Binder mutations against a mycobacterial DUF1942 protein

The target is a DUF1942 domain-containing protein from Mycobacteriaceae.

Target sequence: MKIAIKTATAAVAAAGFAALGIACPTASASGGYPHIQKFGTPEDLVDGAGSIVQTWTVRDLRPSTDAIGWPVHGQLWQADATVKATRGTVTPIVSDMNARAANGQTYQDLALVASPRTVRAATIAQGNQSAGKLYFDVVGPPPDGVVYNAGGRDLLMWVR

Starting minibinder sequence: QATFEELKDMLEAAEAQFKAMARRLEDWKRNGNQEPAIKNLEKKIREYKAYMEYLRKKIKKLQ

Computed backbone of the complex, before any changes:
């Protein structure tokens, strides 16, 4: 028998099935997704059969006065982010980060800004990390959280 | 304003993002992921292609 994806991390925040049936997550100490923590708390995103772990930390979500060389239609907001290759080599997909308002509206990060201040999302060797800013064009209610959302699924979330 | 070296670093990161998203797209198509997620990812990939071209032009102007 080949080693398949292990899903021992069923976070029962989901509606009643053991999330062990979810093919995407692998076993982790924090259970299934979404992981919800206060700003400043490291959060693990586990991939494959646990062979790749990237750890995000997001803090200081607030309005920004930075000049970013990118059109902004609403109000510019920023957060500080660190991503660590906790296990394996990681190329984080930064455009999965969104700011989120209390009414559920999301603002995708402006991953395409021409600014050296943004979090560098090149490939990260195990044990290393990258740090920088996330920027958001807030065209609606002010956000109070940041969420990592892939394919319509909330995976990591930071709240006040 | 980004310097020449900063623009090169940004281009390198954008290329890594593009490759990671392209691999994700192939995985999602193979695994039968939902069509809206696939279309959204295809849109992001197109945006990154345009962004990389924009960065290449800016870098060339600083040479």
């Amino acid at each position: 028998m080949k080693i398949a994806i292990k899903t021992a991390t069923a976070a029962v925040a989901a509606a009643g099935f053991a999330a062990l049936g979810i093919a995407c997550p692998t076993a982790s100490a924090s259970g299934g997704y979404p992981h919800i923590q206060k700003f400043g708390t490291p959060e693990d995103l586990v991939d494959g059969a646990g062979s790749i772990v990237q750890t995000w930390t997001v803090r200081d979500l607030r309005p920004s006065t930075d000049a970013i060389g990118w059109p902004v239609h609403g109000q510019l907001w920023q957060a500080d982010a660190t991503v660590k290759a906790t296990r394996g080599t990681v190329t984080p997909i930064v455009s999965d980060m969104n700011a989120r308002a209390a009414n559920g509206q999301t603002y995708q990060d402006l991953a395409l800004v021409a600014s050296p201040r943004t979090v560098r999302a090149a490939t990260i060797a195990q044990g290393n990390q990258s740090a920088g800013k996330l920027y958001f064009d807030v065209v609606g209610p002010p956000p109070d959280g940041v969420v990592y959302n892939a394919g319509g699924r909330d995976l990591l979330m930071w709240v006040r | 304003q980004a310097t020449f070296e900063e623009l090169k670093d940004m281009l390198e990161a954008a290329e890594a993002q593009f490759k990671a998203m392209a691999r994700r797209l192939e995985d999602w198509k193979r695994n039968g992921n939902q069509e809206p997620a696939i279309k959204n990812l295809e849109k992001k990939i197109r945006e990154y292609k345009a962004y990389m071209e924009y960065l290449r032009k800016k870098i060339k102007k600083l040479q």

Every structure and binding outcome here comes from prediction, and nothing has been measured in the laboratory.

Relative to the starting design, which is the first parent, K44Y is predicted to weaken the association with the target. Lys44, on the binder's second helix, lies against target Ser95, hydrogen bonds to its backbone and forms a salt bridge with target Asp96. Tyrosine gives up all of this and instead touches and hydrogen bonds to target Gln108. A neutral ring is probably a poor substitute for a flexible, positively charged side chain beside that serine and aspartate. Lys44 stays.

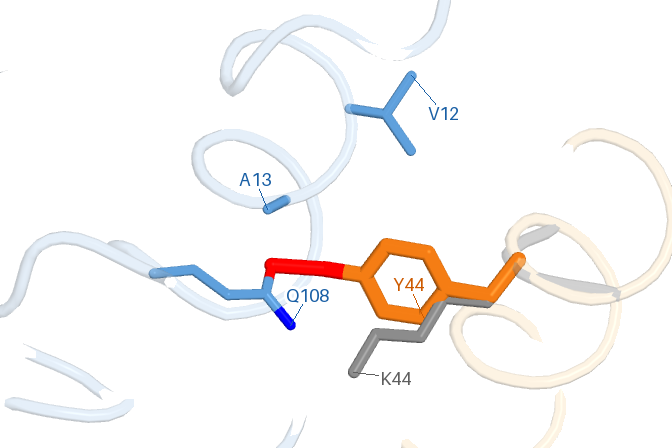
K44Y near target Val12, Ala13 and Gln108, with the old binder superimposed on the new pose, the old side chain in gray, the new one in orange and target residues in blue. Here and below, any dashes link polar atoms that lie close in one sampled model; the text counts only contacts that most of the models share.

The A2W variant should bind the target about as well as the parent. Ala2, in the loop at the binder's N-terminus, makes no lasting contact, whereas tryptophan reaches target Ala114, Ser115 and Pro116. Meanwhile binder Met10 loses its contact with Ser115. The indole may simply be taking over surface that the binder already covers, and it is not carried forward.

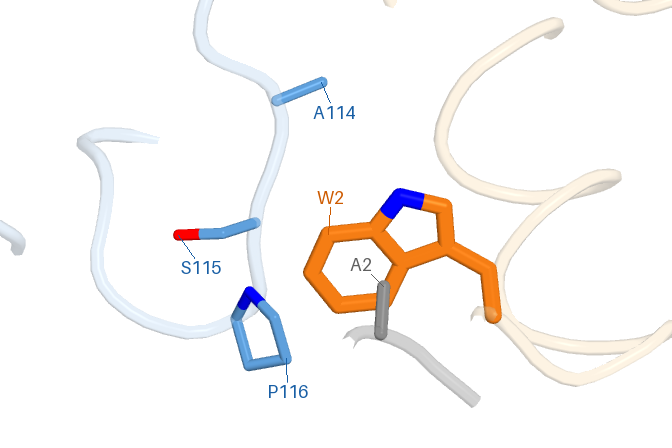
A2W beside target Ala114, Ser115 and Pro116.

Versus the parent, Q17G is predicted to bind worse. Gln17, in the middle of the binder's first helix, hydrogen bonds to the backbone of target Pro92, Val94 and Ala121 and rests against Ile93 and Ala121. Its amide can both donate and accept hydrogen bonds, which suits exposed loop backbone. Glycine only grazes target Thr91 and Ala121, and binder Ala16 loses touch with target Ala122. The missing network is the likely cause, perhaps compounded by glycine's low helix propensity. Gln17 is retained.

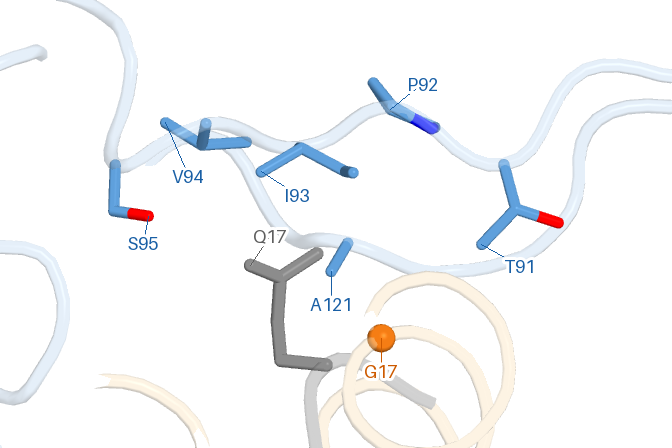
Q17G with target Thr91, Pro92, Ile93, Val94, Ser95 and Ala121.

Checked in silico, M21I looks like an upgrade. Both methionine and isoleucine at this first-helix position lie against target Ile93, so the direct contact does not explain the difference. The new interactions appear on the binder's second helix, where Lys44 gains a hydrogen bond to target Ser95 and Glu47 meets target Leu112. The shorter, stiffer isoleucine may let the two helices settle more snugly while keeping a hydrophobic partner for Ile93. This variant becomes the parent.

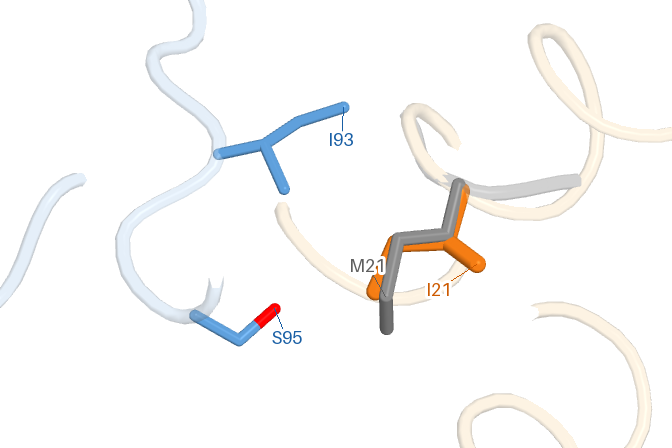
M21I next to target Ile93 and Ser95.

Predicted binding after A20V is weaker. Binder Ala20 sits against target Thr91 and Ile93, and valine touches the same residues, so the contacts alone offer no explanation. Valine branches at its beta carbon, which places bulk close to the backbone and is less favorable in a helix than alanine. Either property could be costly where the first helix approaches the target this closely. The parent keeps Ala20.

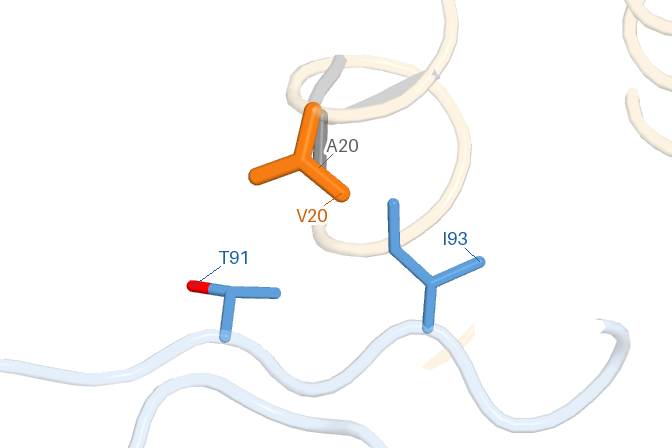
A20V against target Thr91 and Ile93, with the old binder superimposed on the new pose.

Y51K gives a predicted gain in affinity. In the parent, Tyr51 on the second helix contacts only target Leu112. Lysine keeps that contact, adds one with Ala114 and hydrogen bonds to the backbone of target Ala111 and Val113. Elsewhere, binder Glu12 comes to rest against target Ala122. Lysine seems well matched to this loop, since its methylene groups can follow the nonpolar side chains while its amino group reaches backbone carbonyls. Lys51 joins Ile21 in the new parent.

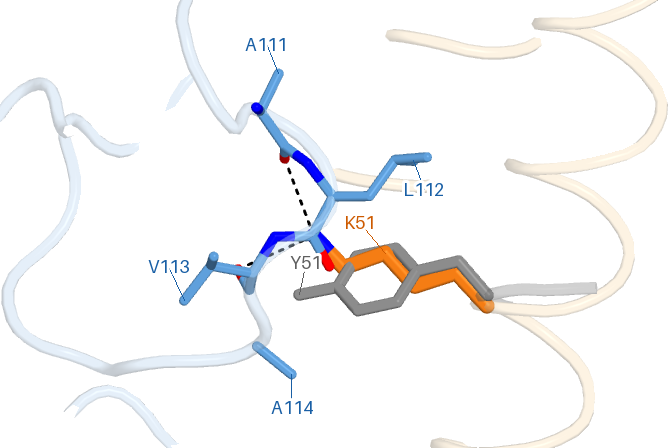
Y51K along target Ala111, Leu112, Val113 and Ala114.

Relative to that parent, K51W greatly weakens the modelled association. Tryptophan still touches target Leu112 and Ala114 and also reaches Trp70, but the backbone hydrogen bonds made by lysine disappear. The binder repositions, bringing its Trp28 against target Ala150 and separating its Glu12 from target Ala122. Taken with the tyrosine result, this suggests that position 51 is better served by a slender, flexible donor than by a large ring, even one that finds additional hydrophobic surface. Lys51 remains.

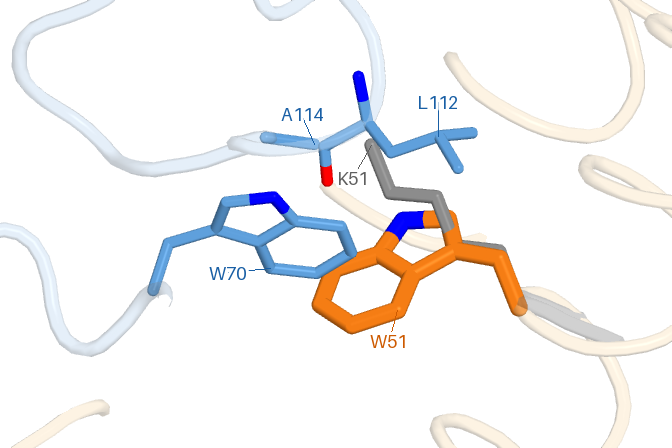
K51W near target Trp70, Leu112 and Ala114, with the old binder superimposed on the new pose.

The R24Q variant should bind far less tightly than the parent. Arg24, on the binder's first helix, lays its side chain against target Ile93 and forms a salt bridge with target Asp96. Glutamine is shorter and uncharged, and holds no persistent contact with the target. Binder Ala37 picks up target Gly151, while binder Glu12 loses target Ala122. The loss of the ion pair and the nonpolar contact together probably accounts for the drop, and the mutation is discarded.

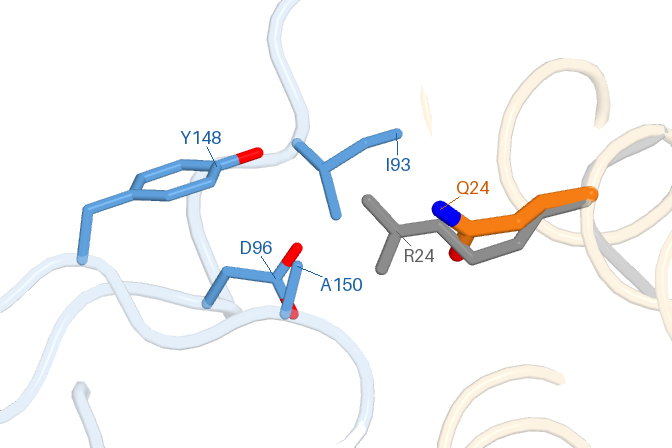
R24Q with target Ile93, Asp96, Tyr148 and Ala150.

Versus the parent, R24K is predicted to bind much worse. Lysine preserves the positive charge, yet it only brushes target Ile93 and Asp96, where arginine engages both firmly. Binder Ala20 also loses target Ile93, and binder Glu12 loses target Ala122. Charge alone therefore seems insufficient. The site appears to depend on arginine's extra reach and its flat guanidinium group, which can pair with a carboxylate while lying against a hydrophobic neighbor. Arg24 stays.

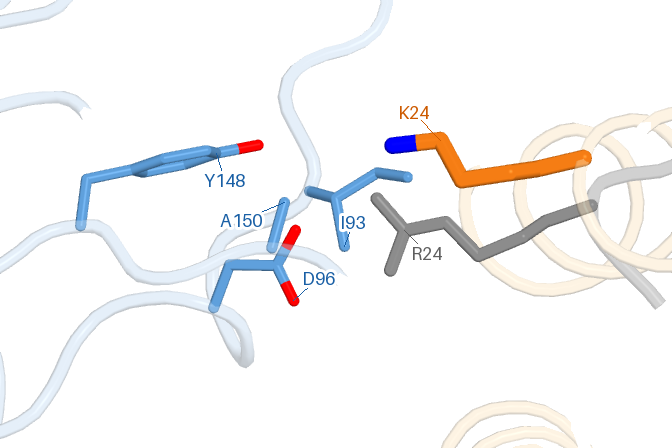
R24K with target Ile93, Asp96, Tyr148 and Ala150.

In silico, A20E looks like a wash. Glutamate contacts target Thr91 and Ile93 just as alanine does, and gains no polar partner. Because it is larger than valine, size alone cannot readily explain the earlier loss at this position. Glutamate is unbranched at the beta carbon and comfortable in a helix, and it may be able to turn its carboxylate toward solvent. With no clear benefit, the parent keeps Ala20.

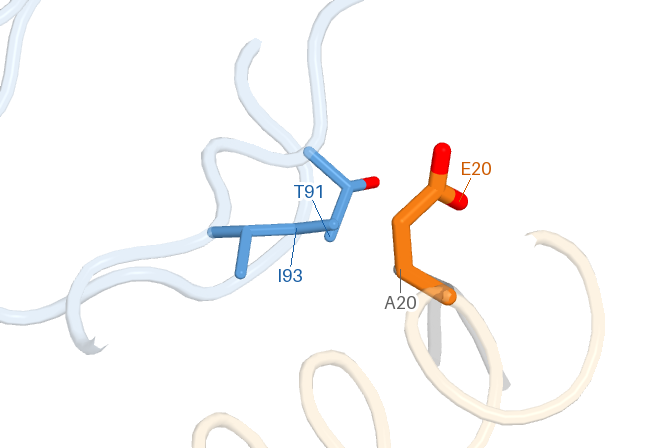
A20E against target Thr91 and Ile93.

Predicted binding after K44R is about the same. In the current parent, Lys44 merely lies against target Ser95. Arginine keeps that contact and adds a hydrogen bond to Ser95 and a salt bridge with target Asp96. However, binder Lys51 loses its hydrogen bonds to the backbone of target Ala111 and Val113, and binder Glu12 leaves target Ala122. The gains and losses may cancel. Either long, basic side chain seems acceptable here, unlike tyrosine, and Lys44 is retained.

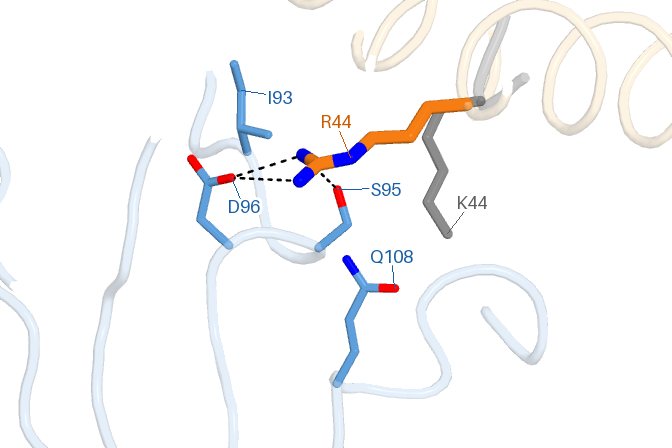
K44R near target Ile93, Ser95, Asp96 and Gln108.

M10F brings a predicted gain in affinity. Met10, early in the binder's first helix, touches target Ala114 and Ser115, and phenylalanine extends that coverage to Pro116. The binder adjusts its position, giving up the contacts of its Glu6 with target Pro116 and its Glu12 with target Ala122, along with the hydrogen bond from Lys51 to the backbone of target Val113. Aromatic rings sit well against proline, and a rigid ring on this stretch of small residues plausibly outweighs those losses. The variant, carrying Phe10, Ile21 and Lys51, becomes the parent.

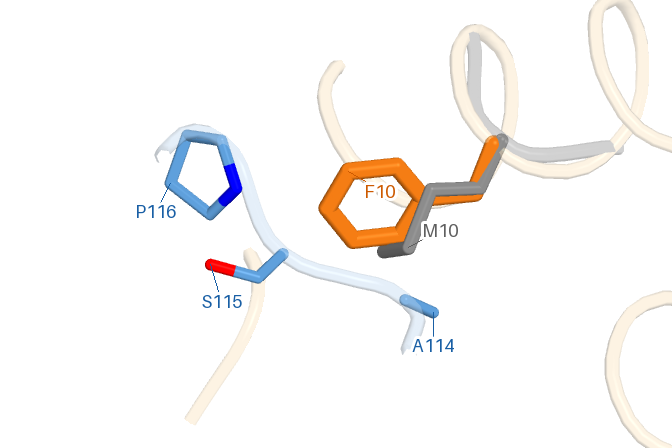
M10F over target Ala114, Ser115 and Pro116, with the old binder superimposed on the new pose.

Relative to this parent, A13E leaves the predicted association essentially unchanged. Ala13, on the first helix, touches target Ala122. Glutamate also reaches target Ala121 and Arg120, forming a salt bridge with the arginine. But the binder moves, and its Glu12 loses its own salt bridge to Arg120. One carboxylate has apparently just replaced another at the same positive charge, so Ala13 stays.

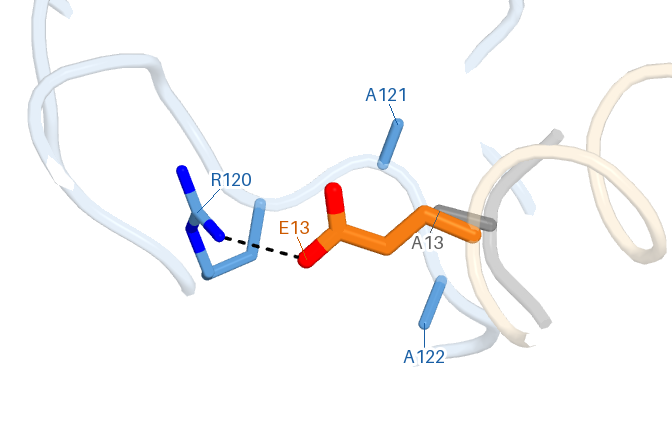
A13E beside target Arg120, Ala121 and Ala122.

The W28Y variant should bind about as tightly as the parent. Trp28, late in the binder's first helix, rests against target Phe17 and Gly151. Tyrosine loses Phe17 but stays on Gly151 and hydrogen bonds to its backbone. The binder's placement changes, and its Ala37 also meets Gly151. This looks like an even exchange of aromatic contact for a polar one, and Trp28 is kept.

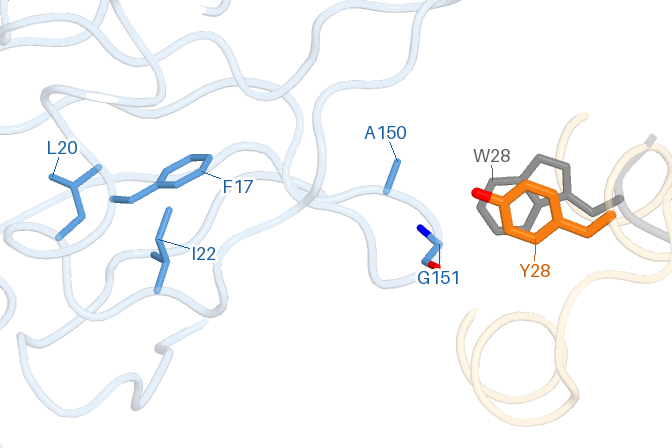
W28Y among target Phe17, Leu20, Ile22, Ala150 and Gly151.

Versus the parent, E6Q is expected to bind about equally well. With Phe10 in place, binder Glu6 near the start of the first helix only skims target Pro116, and glutamine does the same, although the binder sits somewhat differently. The carboxylate has no charged partner on the target, which is probably why neutralizing it matters so little. The mutation is not adopted.

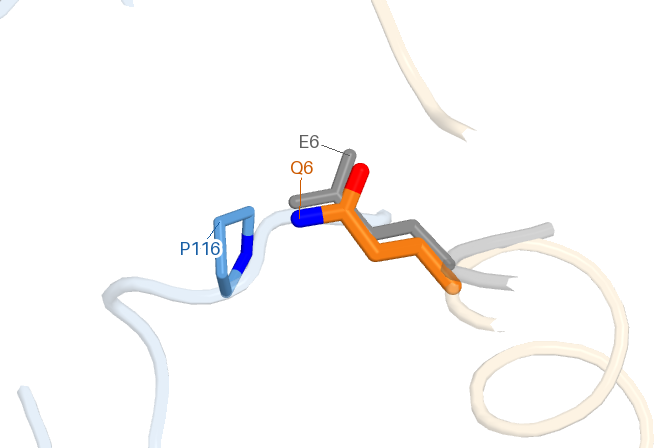
E6Q near target Pro116.

Checked in silico, N31R looks like an even trade. Neither asparagine nor arginine at the end of the binder's first helix maintains a contact with the target. The modelled orientation changes, but the longer, charged side chain finds nothing to hold, consistent with a position outside the working interface. Asn31 stays.

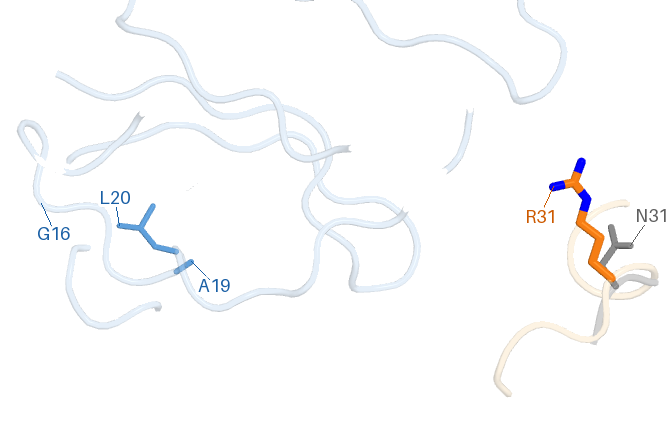
N31R with target Gly16, Ala19 and Leu20.

The best design overall carries M21I, Y51K and M10F. It is predicted to bind far better than the starting design, and its interface is modelled with confidence.

Final sequence: QATFEELKDFLEAAEAQFKAIARRLEDWKRNGNQEPAIKNLEKKIREYKAKMEYLRKKIKKLQ

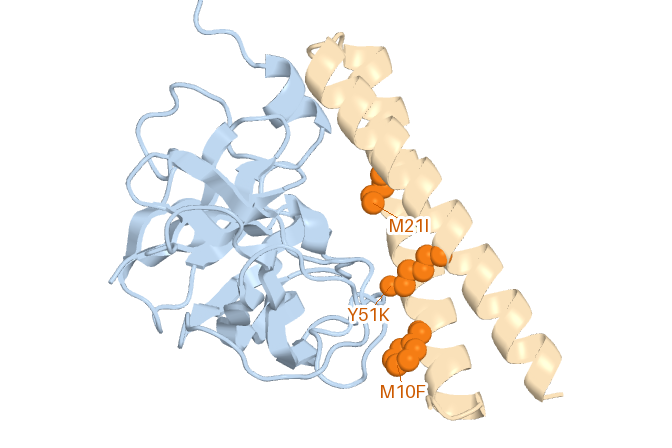
The final complex, with the target in pale blue, the binder in pale orange and the side chains that differ from the start as orange spheres.

What the predictions favor for this target is a binder that combines hydrogen bonds to exposed loop backbone with close nonpolar contact. The first helix supplies much of both. It needs Gln17 to engage the backbone of target Pro92, Val94 and Ala121, and Arg24 to cover target Ile93 while pairing with Asp96. Isoleucine is preferred to methionine at binder position 21, also against Ile93, and alanine or glutamate suits position 20. Toward one end of this helix, phenylalanine at position 10 covers target Ala114 through Pro116. Toward the other, tryptophan or tyrosine at position 28 meets target Gly151. An acidic residue at position 12 or 13 pairs with target Arg120, with no evident benefit from having both.

On the binder's second helix, the predictions favor lysine or arginine at position 44 beside target Ser95, and lysine at position 51. In the final model Lys51 hydrogen bonds to the backbone of target Ala111 and Leu112, and joins binder Glu47 and Tyr48 around the Leu112 side chain. The substitutions to avoid are glycine at binder position 17, valine at 20, glutamine or even lysine at 24, tyrosine at 44 and large aromatic rings at 51. The changes tried at the peripheral positions 2, 6 and 31 make little predicted difference, and a new contact seems to offer little when it merely displaces one the binder already has.